# Antibody variants against human ACOT12

Target, human acetyl-coenzyme A thioesterase (ACOT12): CIHWDISKQASLSDSNVEALKKLAAKRGWEVTSTVEKIKIYTLEEHDVLSVWVEKHVGSPAHLAYRLLSDFTKRPLWDPHFVSCEVIDWVSEDDQLYHITCPILNDDKPKDLVVLVSRRKPLKDGNTYTVAVKSVILPSVPPSPQYIRSEIICAGFLIHAIDSNSCIVSYFNHMSASILPYFAGNLGGWSKSIEETAASCIQFLENPPDD

Starting antibody Fv, numbered sequentially along each chain: VH: EVQLVESGAEVKKPGSSVKVSCKASGYTFEWYDISWVRQAPGQGLEWMGSIITLFDIANYAQKFQGRVTITADESTSTAYMELSSLRSEDTAVYYCARDTRDNSGYDAFDIWGQGTTVTVSS VL: QSALTQPASVSGSLGQSVTISCTGTSSDVGGYSFVHWYQQHPGKAPNLMIYDVSKRPGVSNRFSGSKSGNTASLTISGLQAEDEADYYCQSYTSSYTDVFGGGTKLTVL

In silico complex, binder last:
Amino acid sequence: CIHWDISKQASLSDSNVEALKKLAAKRGWEVTSTVEKIKIYTLEEHDVLSVWVEKHVGSPAHLAYRLLSDFTKRPLWDPHFVSCEVIDWVSEDDQLYHITCPILNDDKPKDLVVLVSRRKPLKDGNTYTVAVKSVILPSVPPSPQYIRSEIICAGFLIHAIDSNSCIVSYFNHMSASILPYFAGNLGGWSKSIEETAASCIQFLENPPDD
Amino acid sequence: EVQLVESGAEVKKPGSSVKVSCKASGYTFEWYDISWVRQAPGQGLEWMGSIITLFDIANYAQKFQGRVTITADESTSTAYMELSSLRSEDTAVYYCARDTRDNSGYDAFDIWGQGTTVTVSS
Amino acid sequence: QSALTQPASVSGSLGQSVTISCTGTSSDVGGYSFVHWYQQHPGKAPNLMIYDVSKRPGVSNRFSGSKSGNTASLTISGLQAEDEADYYCQSYTSSYTDVFGGGTKLTVL
């Protein structure tokens, strides 16, 4: 887990984005589910399971990017997030968030402190990037109310198809300590992921008036 | 019909650059990756790099890092490979190839271009 | 150079069987990586024959692939004259890079 250091903000931001791109570029992704507008891939590497959820969305890519890069809106569509509060508006492209998650089978809910880094496409490109990684932030230490958890590498790659549609690809490099409820039961886990992806599509196609 | 058509043969001087194009047809371009593989006379196949068209991510073999640039233009369904600072050992046939990652999860090169001969000589 | 080792040449008589080996490491052939096989006739582009251990649709049942430990194998049974070609295995060593074997020239006697 990376210690947050404002003096290295630019390199930490680039490292966050690069980690997501490296995950997306891995070979060996296997399709485990295909339903209307949603395709789910998995990648097993030793004792780590990574997921790629591809969503076909009838919304402009730039709007999807704006909505998905604002994590304060994440709880509106993702049931795995209870609250997402900005800790620091580091820059236009980087923000620190404190995230809380619902109680599952444990007595305590989990929380996260993450760096969200975003990028618009290069001049000739069609892909937006929203990368997410946990950081250690001394001003927001673990508290007794929560089990401090870690996102190793997660985020969205958003590909513009035309002016009114895009492909939103969600990636997550899962460790046993993050969202472990789904480990060992791909059938039930796959259905939960499908439902979350469908909610994401609906949110992006029918955004609230905020 | 699915096919990849490469640009024509080139003769180049040492120190110059070459840019080979690969025009795809018969399928949706952004759903498949494009790799570049070269073959020097009498030698085996050598992977140079790829472009993941859906994400605009290029990957390069370490040997070519810093000399090769792989790009794609979705509007013309065309991939490009540019190799700079050419030397005589870069004389080879350059192939583009499509990755079978058509959502089946396999990463094999199922469709190949016809090859572009690049000759580097003084 | 290539991380995958193939014999430089193999030969067999018409109607016989030959096996071409492709040896890598635990981080490519022996790991979670798929191993693919390509046939290349002189002056032509390579042609995908086997992806992982399965043959590509439209490829003769005479071609089969297998993998054990750090070694993958291509077996061609009932050799025919047109099988005379170069054969390459391919795997990947990381999520971004592919690697080919050095190639094996098959001669049909």

All structures and effects on binding were predicted computationally rather than measured.

## Heavy-chain Trp31→Gln + Phe55→His

The predicted binding verdict on heavy-chain Trp31→Gln + Phe55→His was little change, so the starting design was kept.

Gln31 gave up tryptophan's contact with target His56. Phe55 had nestled against target Ala24, Trp52, Leu157, Ser169 and Phe171, whereas the more polar His55 lay against Thr127, Leu157 and His159, hydrogen-bonding to Thr127. The antibody shifted, and new heavy-chain contacts with target Arg27 may have offset the losses.

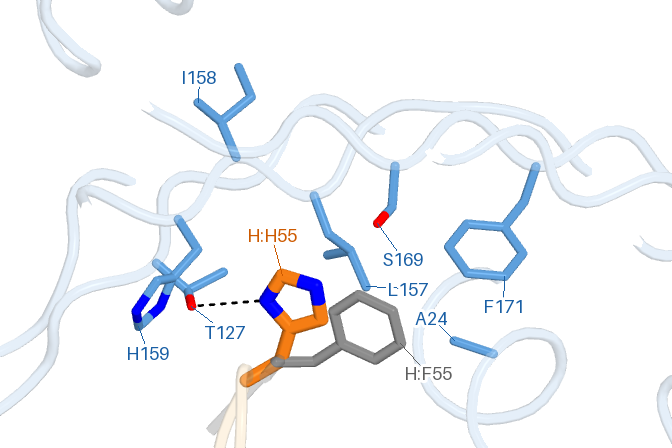
Heavy-chain Phe55→His, with the old side chain gray, the new one orange, and target residues including Thr127, Leu157 and His159 blue. Throughout, dashed lines are the polar contacts of just the one model drawn; only those that persist from model to model count as bonds in the text.

## Light-chain Phe34→Trp + Tyr92→Gln

Light-chain Phe34→Trp + Tyr92→Gln reduced predicted target engagement relative to the starting design and was dropped.

Trp34, like phenylalanine, only grazed target Glu30. Tyr92 had rested on target Arg27 and Gly28; Gln92 hydrogen-bonded to the Arg27 backbone but no longer covered Gly28. Losing that flat ring may have mattered, although the mutations were not separated.

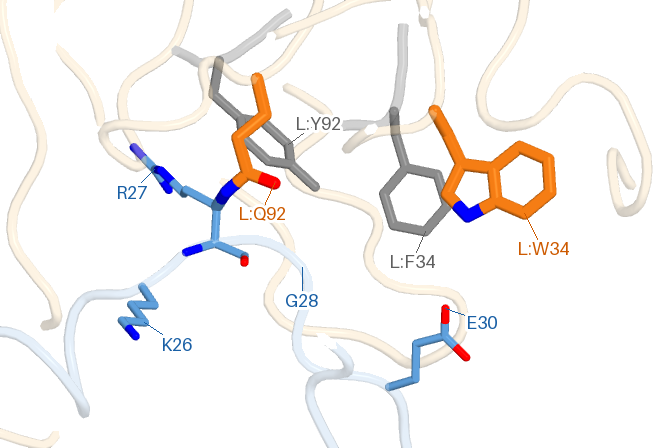
Light-chain Phe34→Trp + Tyr92→Gln beside target Lys26, Arg27, Gly28 and Glu30.

## Light-chain Phe34→Tyr + Tyr92→Trp

Set against the starting design, the light-chain Phe34→Tyr + Tyr92→Trp variant showed superior predicted binding and became the best design so far.

Tyr34, with its added hydroxyl, hydrogen-bonded to target Glu30. Trp92 kept the contacts with target Arg27 and Gly28 while offering a broader ring, a natural partner for arginine's flat end and glycine's exposed backbone. Either mutation could have supplied the gain.

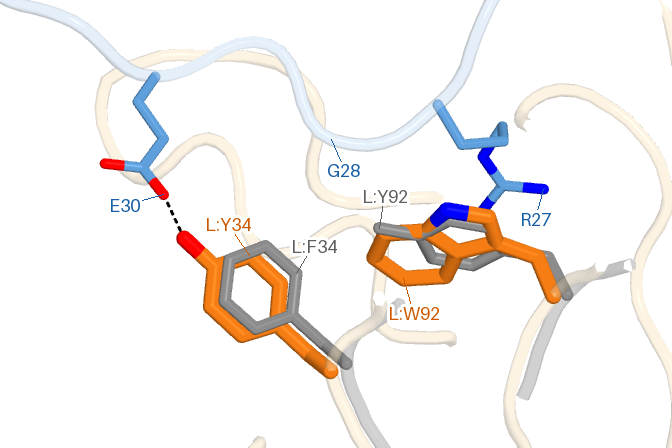
Light-chain Phe34→Tyr + Tyr92→Trp beside target Arg27, Gly28 and Glu30.

## Heavy-chain Phe55→Asn

The heavy-chain Phe55→Asn mutation severely compromised predicted affinity and was discarded.

Phenylalanine had occupied the largely hydrophobic patch around target Trp52, Leu157 and Phe171. With asparagine, the antibody could not be placed reliably. Since histidine had been tolerated in an earlier pair, this patch probably favors a ring over a small polar amide.

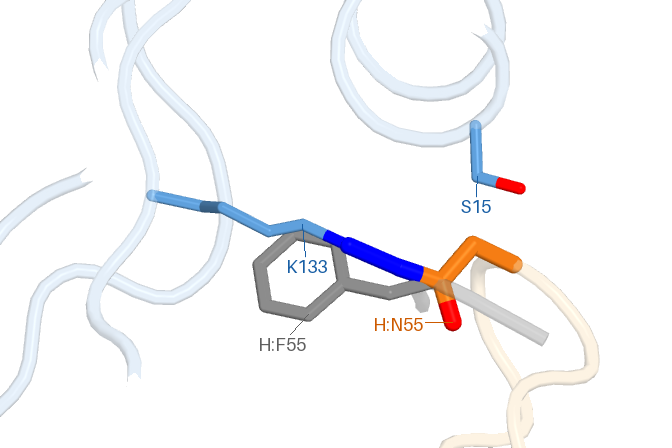
Heavy-chain Phe55→Asn, with the previous antibody overlaid on the new pose near target Ser15 and Lys133.

## Light-chain Tyr34→Phe + Trp92→Glu

For light-chain Tyr34→Phe + Trp92→Glu, the verdict was much weaker predicted binding, and neither mutation was kept.

The pair removed the hydroxyl facing target Glu30 and the ring covering target Arg27 and Gly28, and no trustworthy binding geometry emerged. Because Phe34 merely restored the starting residue, Glu92 was the likelier cause.

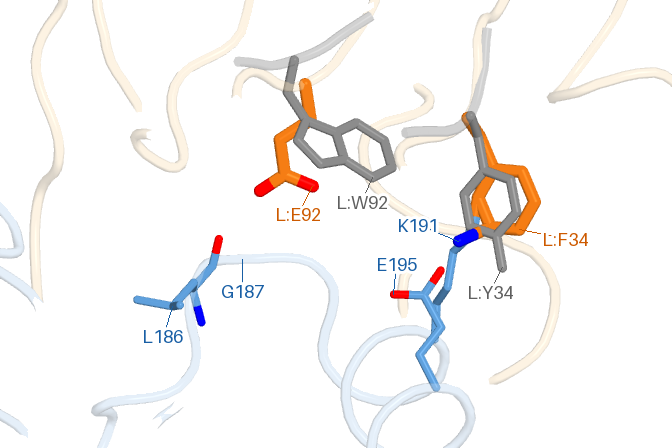
Light-chain Tyr34→Phe + Trp92→Glu, with the previous antibody overlaid on the new pose near target Leu186, Gly187, Lys191 and Glu195.

## Heavy-chain Glu30→Ser

With heavy-chain Glu30→Ser, modelled target engagement was comparable to that of the best design so far, which stayed unchanged.

Both glutamate and serine only brushed target His159, suggesting that the acidic side chain had contributed little.

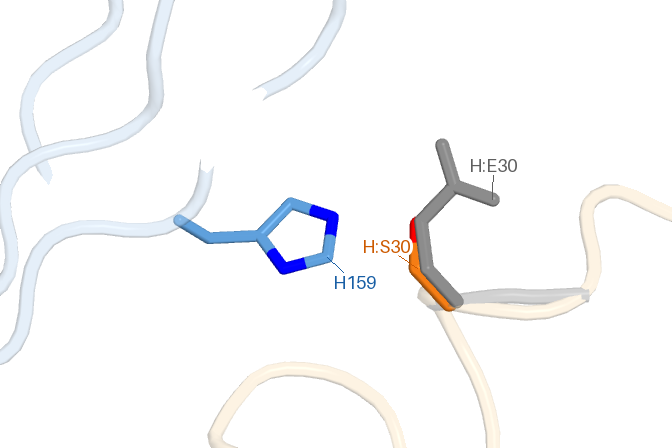
Heavy-chain Glu30→Ser beside target His159.

## Heavy-chain Glu30→His

The heavy-chain Glu30→His variant was essentially indistinguishable from the best design so far in predicted binding and was not adopted.

Histidine made fuller contact with target His159, and neighboring heavy-chain Trp31 gained packing. However, heavy-chain Leu54 lost a backbone hydrogen bond to target Thr127, so gains and losses may have cancelled.

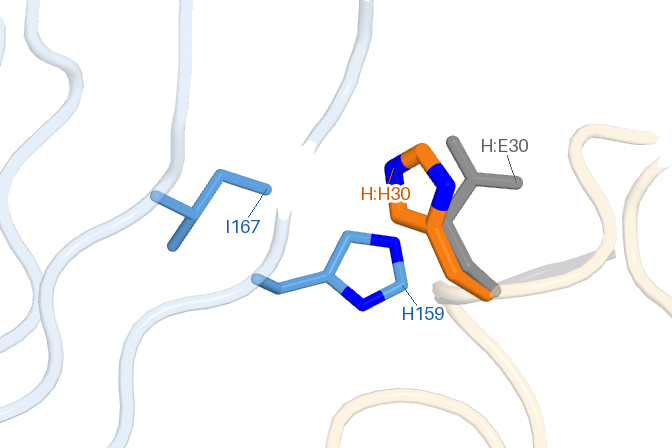
Heavy-chain Glu30→His beside target His159 and Ile167.

## Heavy-chain Glu30→Tyr

The heavy-chain Glu30→Tyr mutation boosted predicted affinity and was carried forward.

Tyrosine lay against both target His159 and Ile167. Glutamate and serine had scarcely reached the former, and histidine had packed against it alone. The longer aromatic side chain probably helped by also covering the hydrophobic isoleucine.

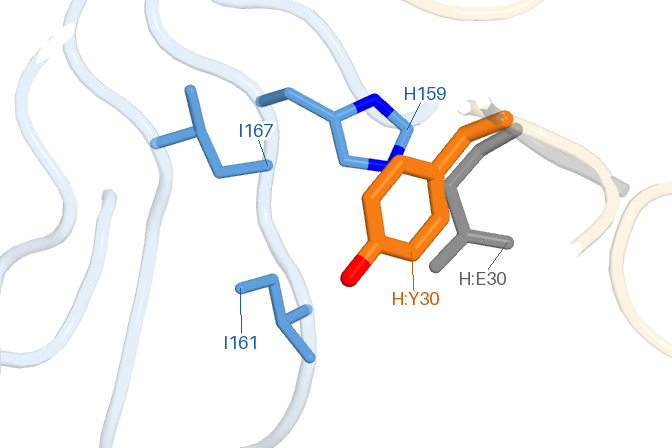
Heavy-chain Glu30→Tyr beside target His159, Ile161 and Ile167.

## Heavy-chain Thr53→Ser + Leu54→Asn + Asp102→Phe

The verdict on heavy-chain Thr53→Ser + Leu54→Asn + Asp102→Phe was weaker predicted binding, so all three were dropped.

In CDR-H2, Ser53 remained peripheral, while Asn54 kept the backbone hydrogen bond to target His159 but lost leucine's packing there. In CDR-H3, Phe102 exchanged aspartate's packing against target Trp29 and Tyr41 for contact with Trp52 and a backbone hydrogen bond to Tyr41. Either packing loss might explain the decline.

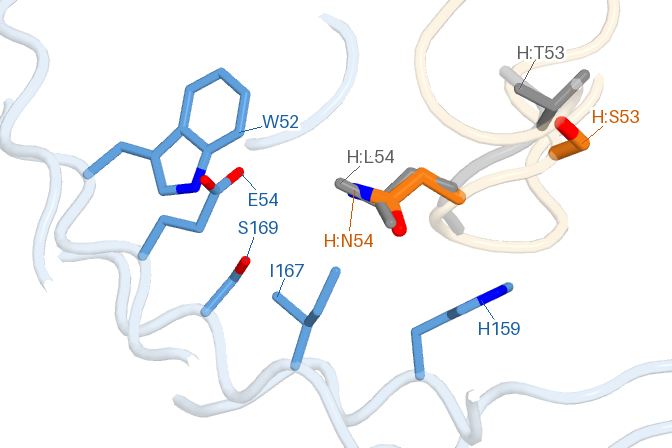
Heavy-chain Thr53→Ser + Leu54→Asn near target Trp52, Glu54, His159 and Ile167.

## Heavy-chain Thr53→Pro + Asn103→Ser + light-chain Ser33→Lys

Heavy-chain Thr53→Pro + Asn103→Ser + light-chain Ser33→Lys slightly improved predicted target engagement, and this became the best design so far.

Lys33 formed a salt bridge with target Glu30, whereas serine had made no lasting contact. Pro53 stayed peripheral. Ser103 still touched Glu30 but lacked asparagine's hydrogen bonds to the target backbone at Trp29 and Val31. The new charge pair may have narrowly outweighed those losses, though it was not tested alone.

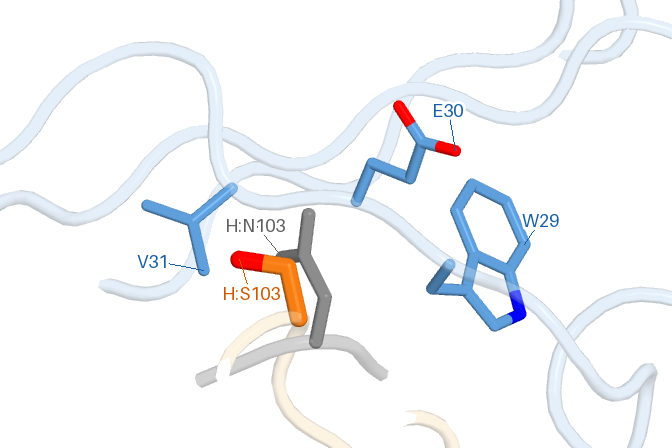
Heavy-chain Asn103→Ser beside target Trp29, Glu30 and Val31.

## Light-chain Tyr34→Arg

Set against the best design so far, the light-chain Tyr34→Arg variant was predicted to bind about equally, and tyrosine stayed.

Arginine replaced the hydrogen bond to target Glu30 with a salt bridge and also bonded to the target's Gly28 backbone. Light-chain Lys33 lost its own bridge to Glu30, so one charge pair apparently just replaced another.

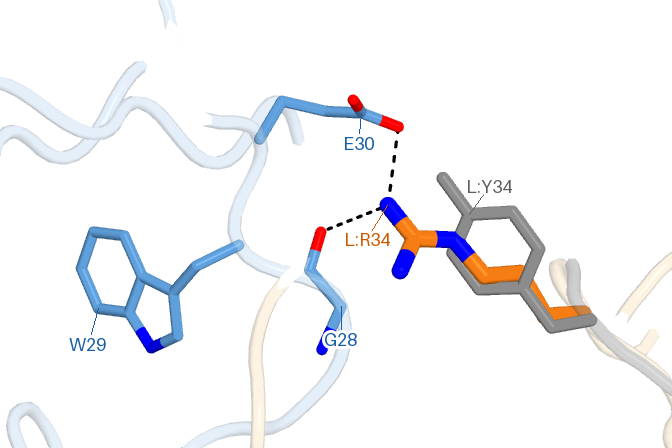
Light-chain Tyr34→Arg beside target Gly28, Trp29 and Glu30.

## Heavy-chain Leu54→Asp + Ser103→Asn + light-chain Lys33→Ser

Heavy-chain Leu54→Asp + Ser103→Asn + light-chain Lys33→Ser severely compromised expected affinity and was discarded.

Asp54 lost leucine's packing against target His159 and brought a negative charge close to target Glu54. Ser33 gave up the bridge to target Glu30, Asn103 touched target Val31, and the antibody shifted. Since Asn103 and Ser33 had both belonged to a design predicted to be only slightly weaker, Asp54 was the main suspect.

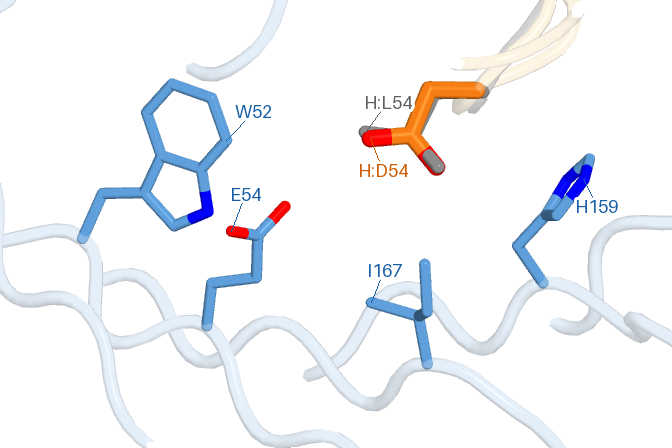
Heavy-chain Leu54→Asp near target Trp52, Glu54, His159 and Ile167.

## Heavy-chain Arg101→Tyr + light-chain Lys33→Asn + Trp92→Glu

For heavy-chain Arg101→Tyr + light-chain Lys33→Asn + Trp92→Glu, the verdict was far weaker predicted binding, and none was retained.

Arg101 had bonded to the backbone of target Ala24; Tyr101 also reached target Ala25, Lys26, Trp29 and Trp52. However, Asn33 lost the bridge to target Glu30, and Glu92 uncovered target Gly28 while forming a salt bridge with Arg27. Both designs containing Glu92 fared poorly, suggesting that a complementary charge could not replace the ring.

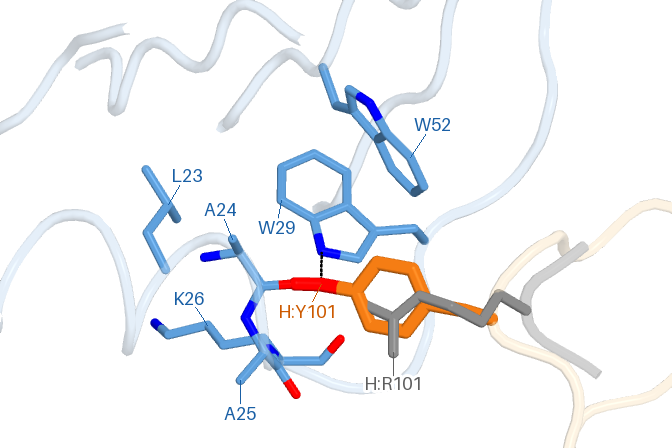
Heavy-chain Arg101→Tyr near target Ala24, Ala25, Lys26, Trp29 and Trp52.

## Heavy-chain Asp107→Arg + light-chain Tyr96→Ser

Heavy-chain Asp107→Arg + light-chain Tyr96→Ser slightly reduced computed target engagement relative to the best design so far and was dropped.

Arg107 turned a salt bridge with target Arg27 into a meeting of like charges. Ser96 lost tyrosine's contacts with target Lys26, Arg27 and Glu45. Heavy-chain Asp33 formed a new bridge to Arg27, which may explain why the penalty was small.

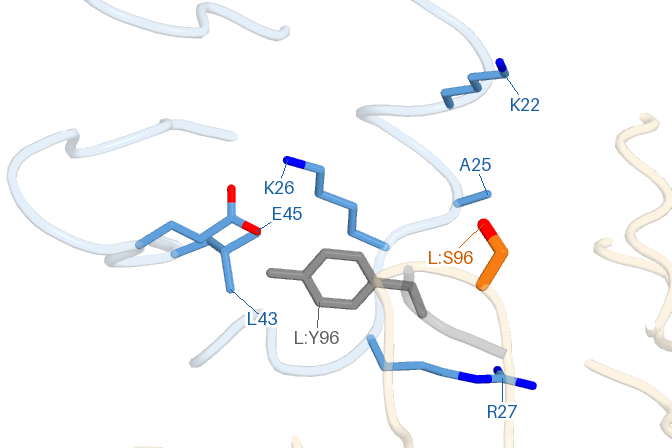
Light-chain Tyr96→Ser near target Lys22, Ala25, Lys26, Arg27 and Glu45.

## The resulting antibody

Best design overall: VH: EVQLVESGAEVKKPGSSVKVSCKASGYTFYWYDISWVRQAPGQGLEWMGSIIPLFDIANYAQKFQGRVTITADESTSTAYMELSSLRSEDTAVYYCARDTRDSSGYDAFDIWGQGTTVTVSS VL: QSALTQPASVSGSLGQSVTISCTGTSSDVGGYKYVHWYQQHPGKAPNLMIYDVSKRPGVSNRFSGSKSGNTASLTISGLQAEDEADYYCQSWTSSYTDVFGGGTKLTVL

It carried heavy-chain Glu30→Tyr + Thr53→Pro + Asn103→Ser and light-chain Ser33→Lys + Phe34→Tyr + Tyr92→Trp. Its interface was modelled with confidence, and its predicted binding was far better than the starting design's.

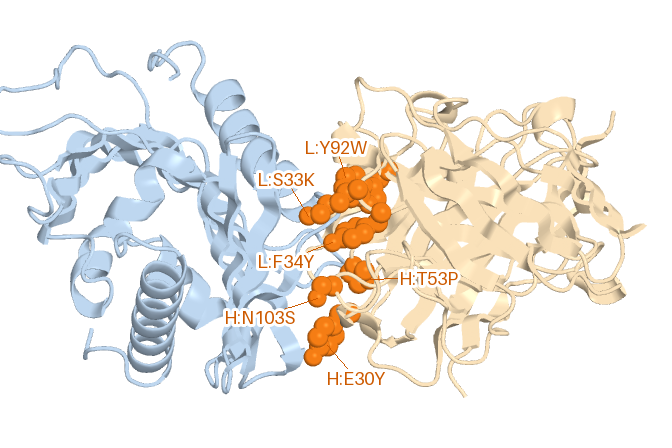
The whole final complex, with the target pale blue, the antibody pale orange and side chains that differ from the start as orange spheres.

## What ACOT12 wants from a binder

On the heavy chain, the predictions favored nonpolar coverage: Phe55 against target Trp52, Leu157 and Phe171, Tyr30 across target His159 and Ile167, and probably Leu54 beside His159.

Around target Arg27 and Gly28, they favored a broad aromatic ring at light-chain position 92, with heavy-chain Asp99 and Asp107 and light-chain Asp98 supplying opposite charges. Target Glu30 appeared to suit a hydrogen-bond donor and a positive charge, here light-chain Tyr34 and Lys33; a second positive charge added nothing evident.

The predictions disfavored asparagine at heavy-chain position 55. Judging from combined mutations, they also argued against small polar or acidic residues at heavy-chain position 54 and against glutamine or glutamate at light-chain position 92, even when these made new polar contacts.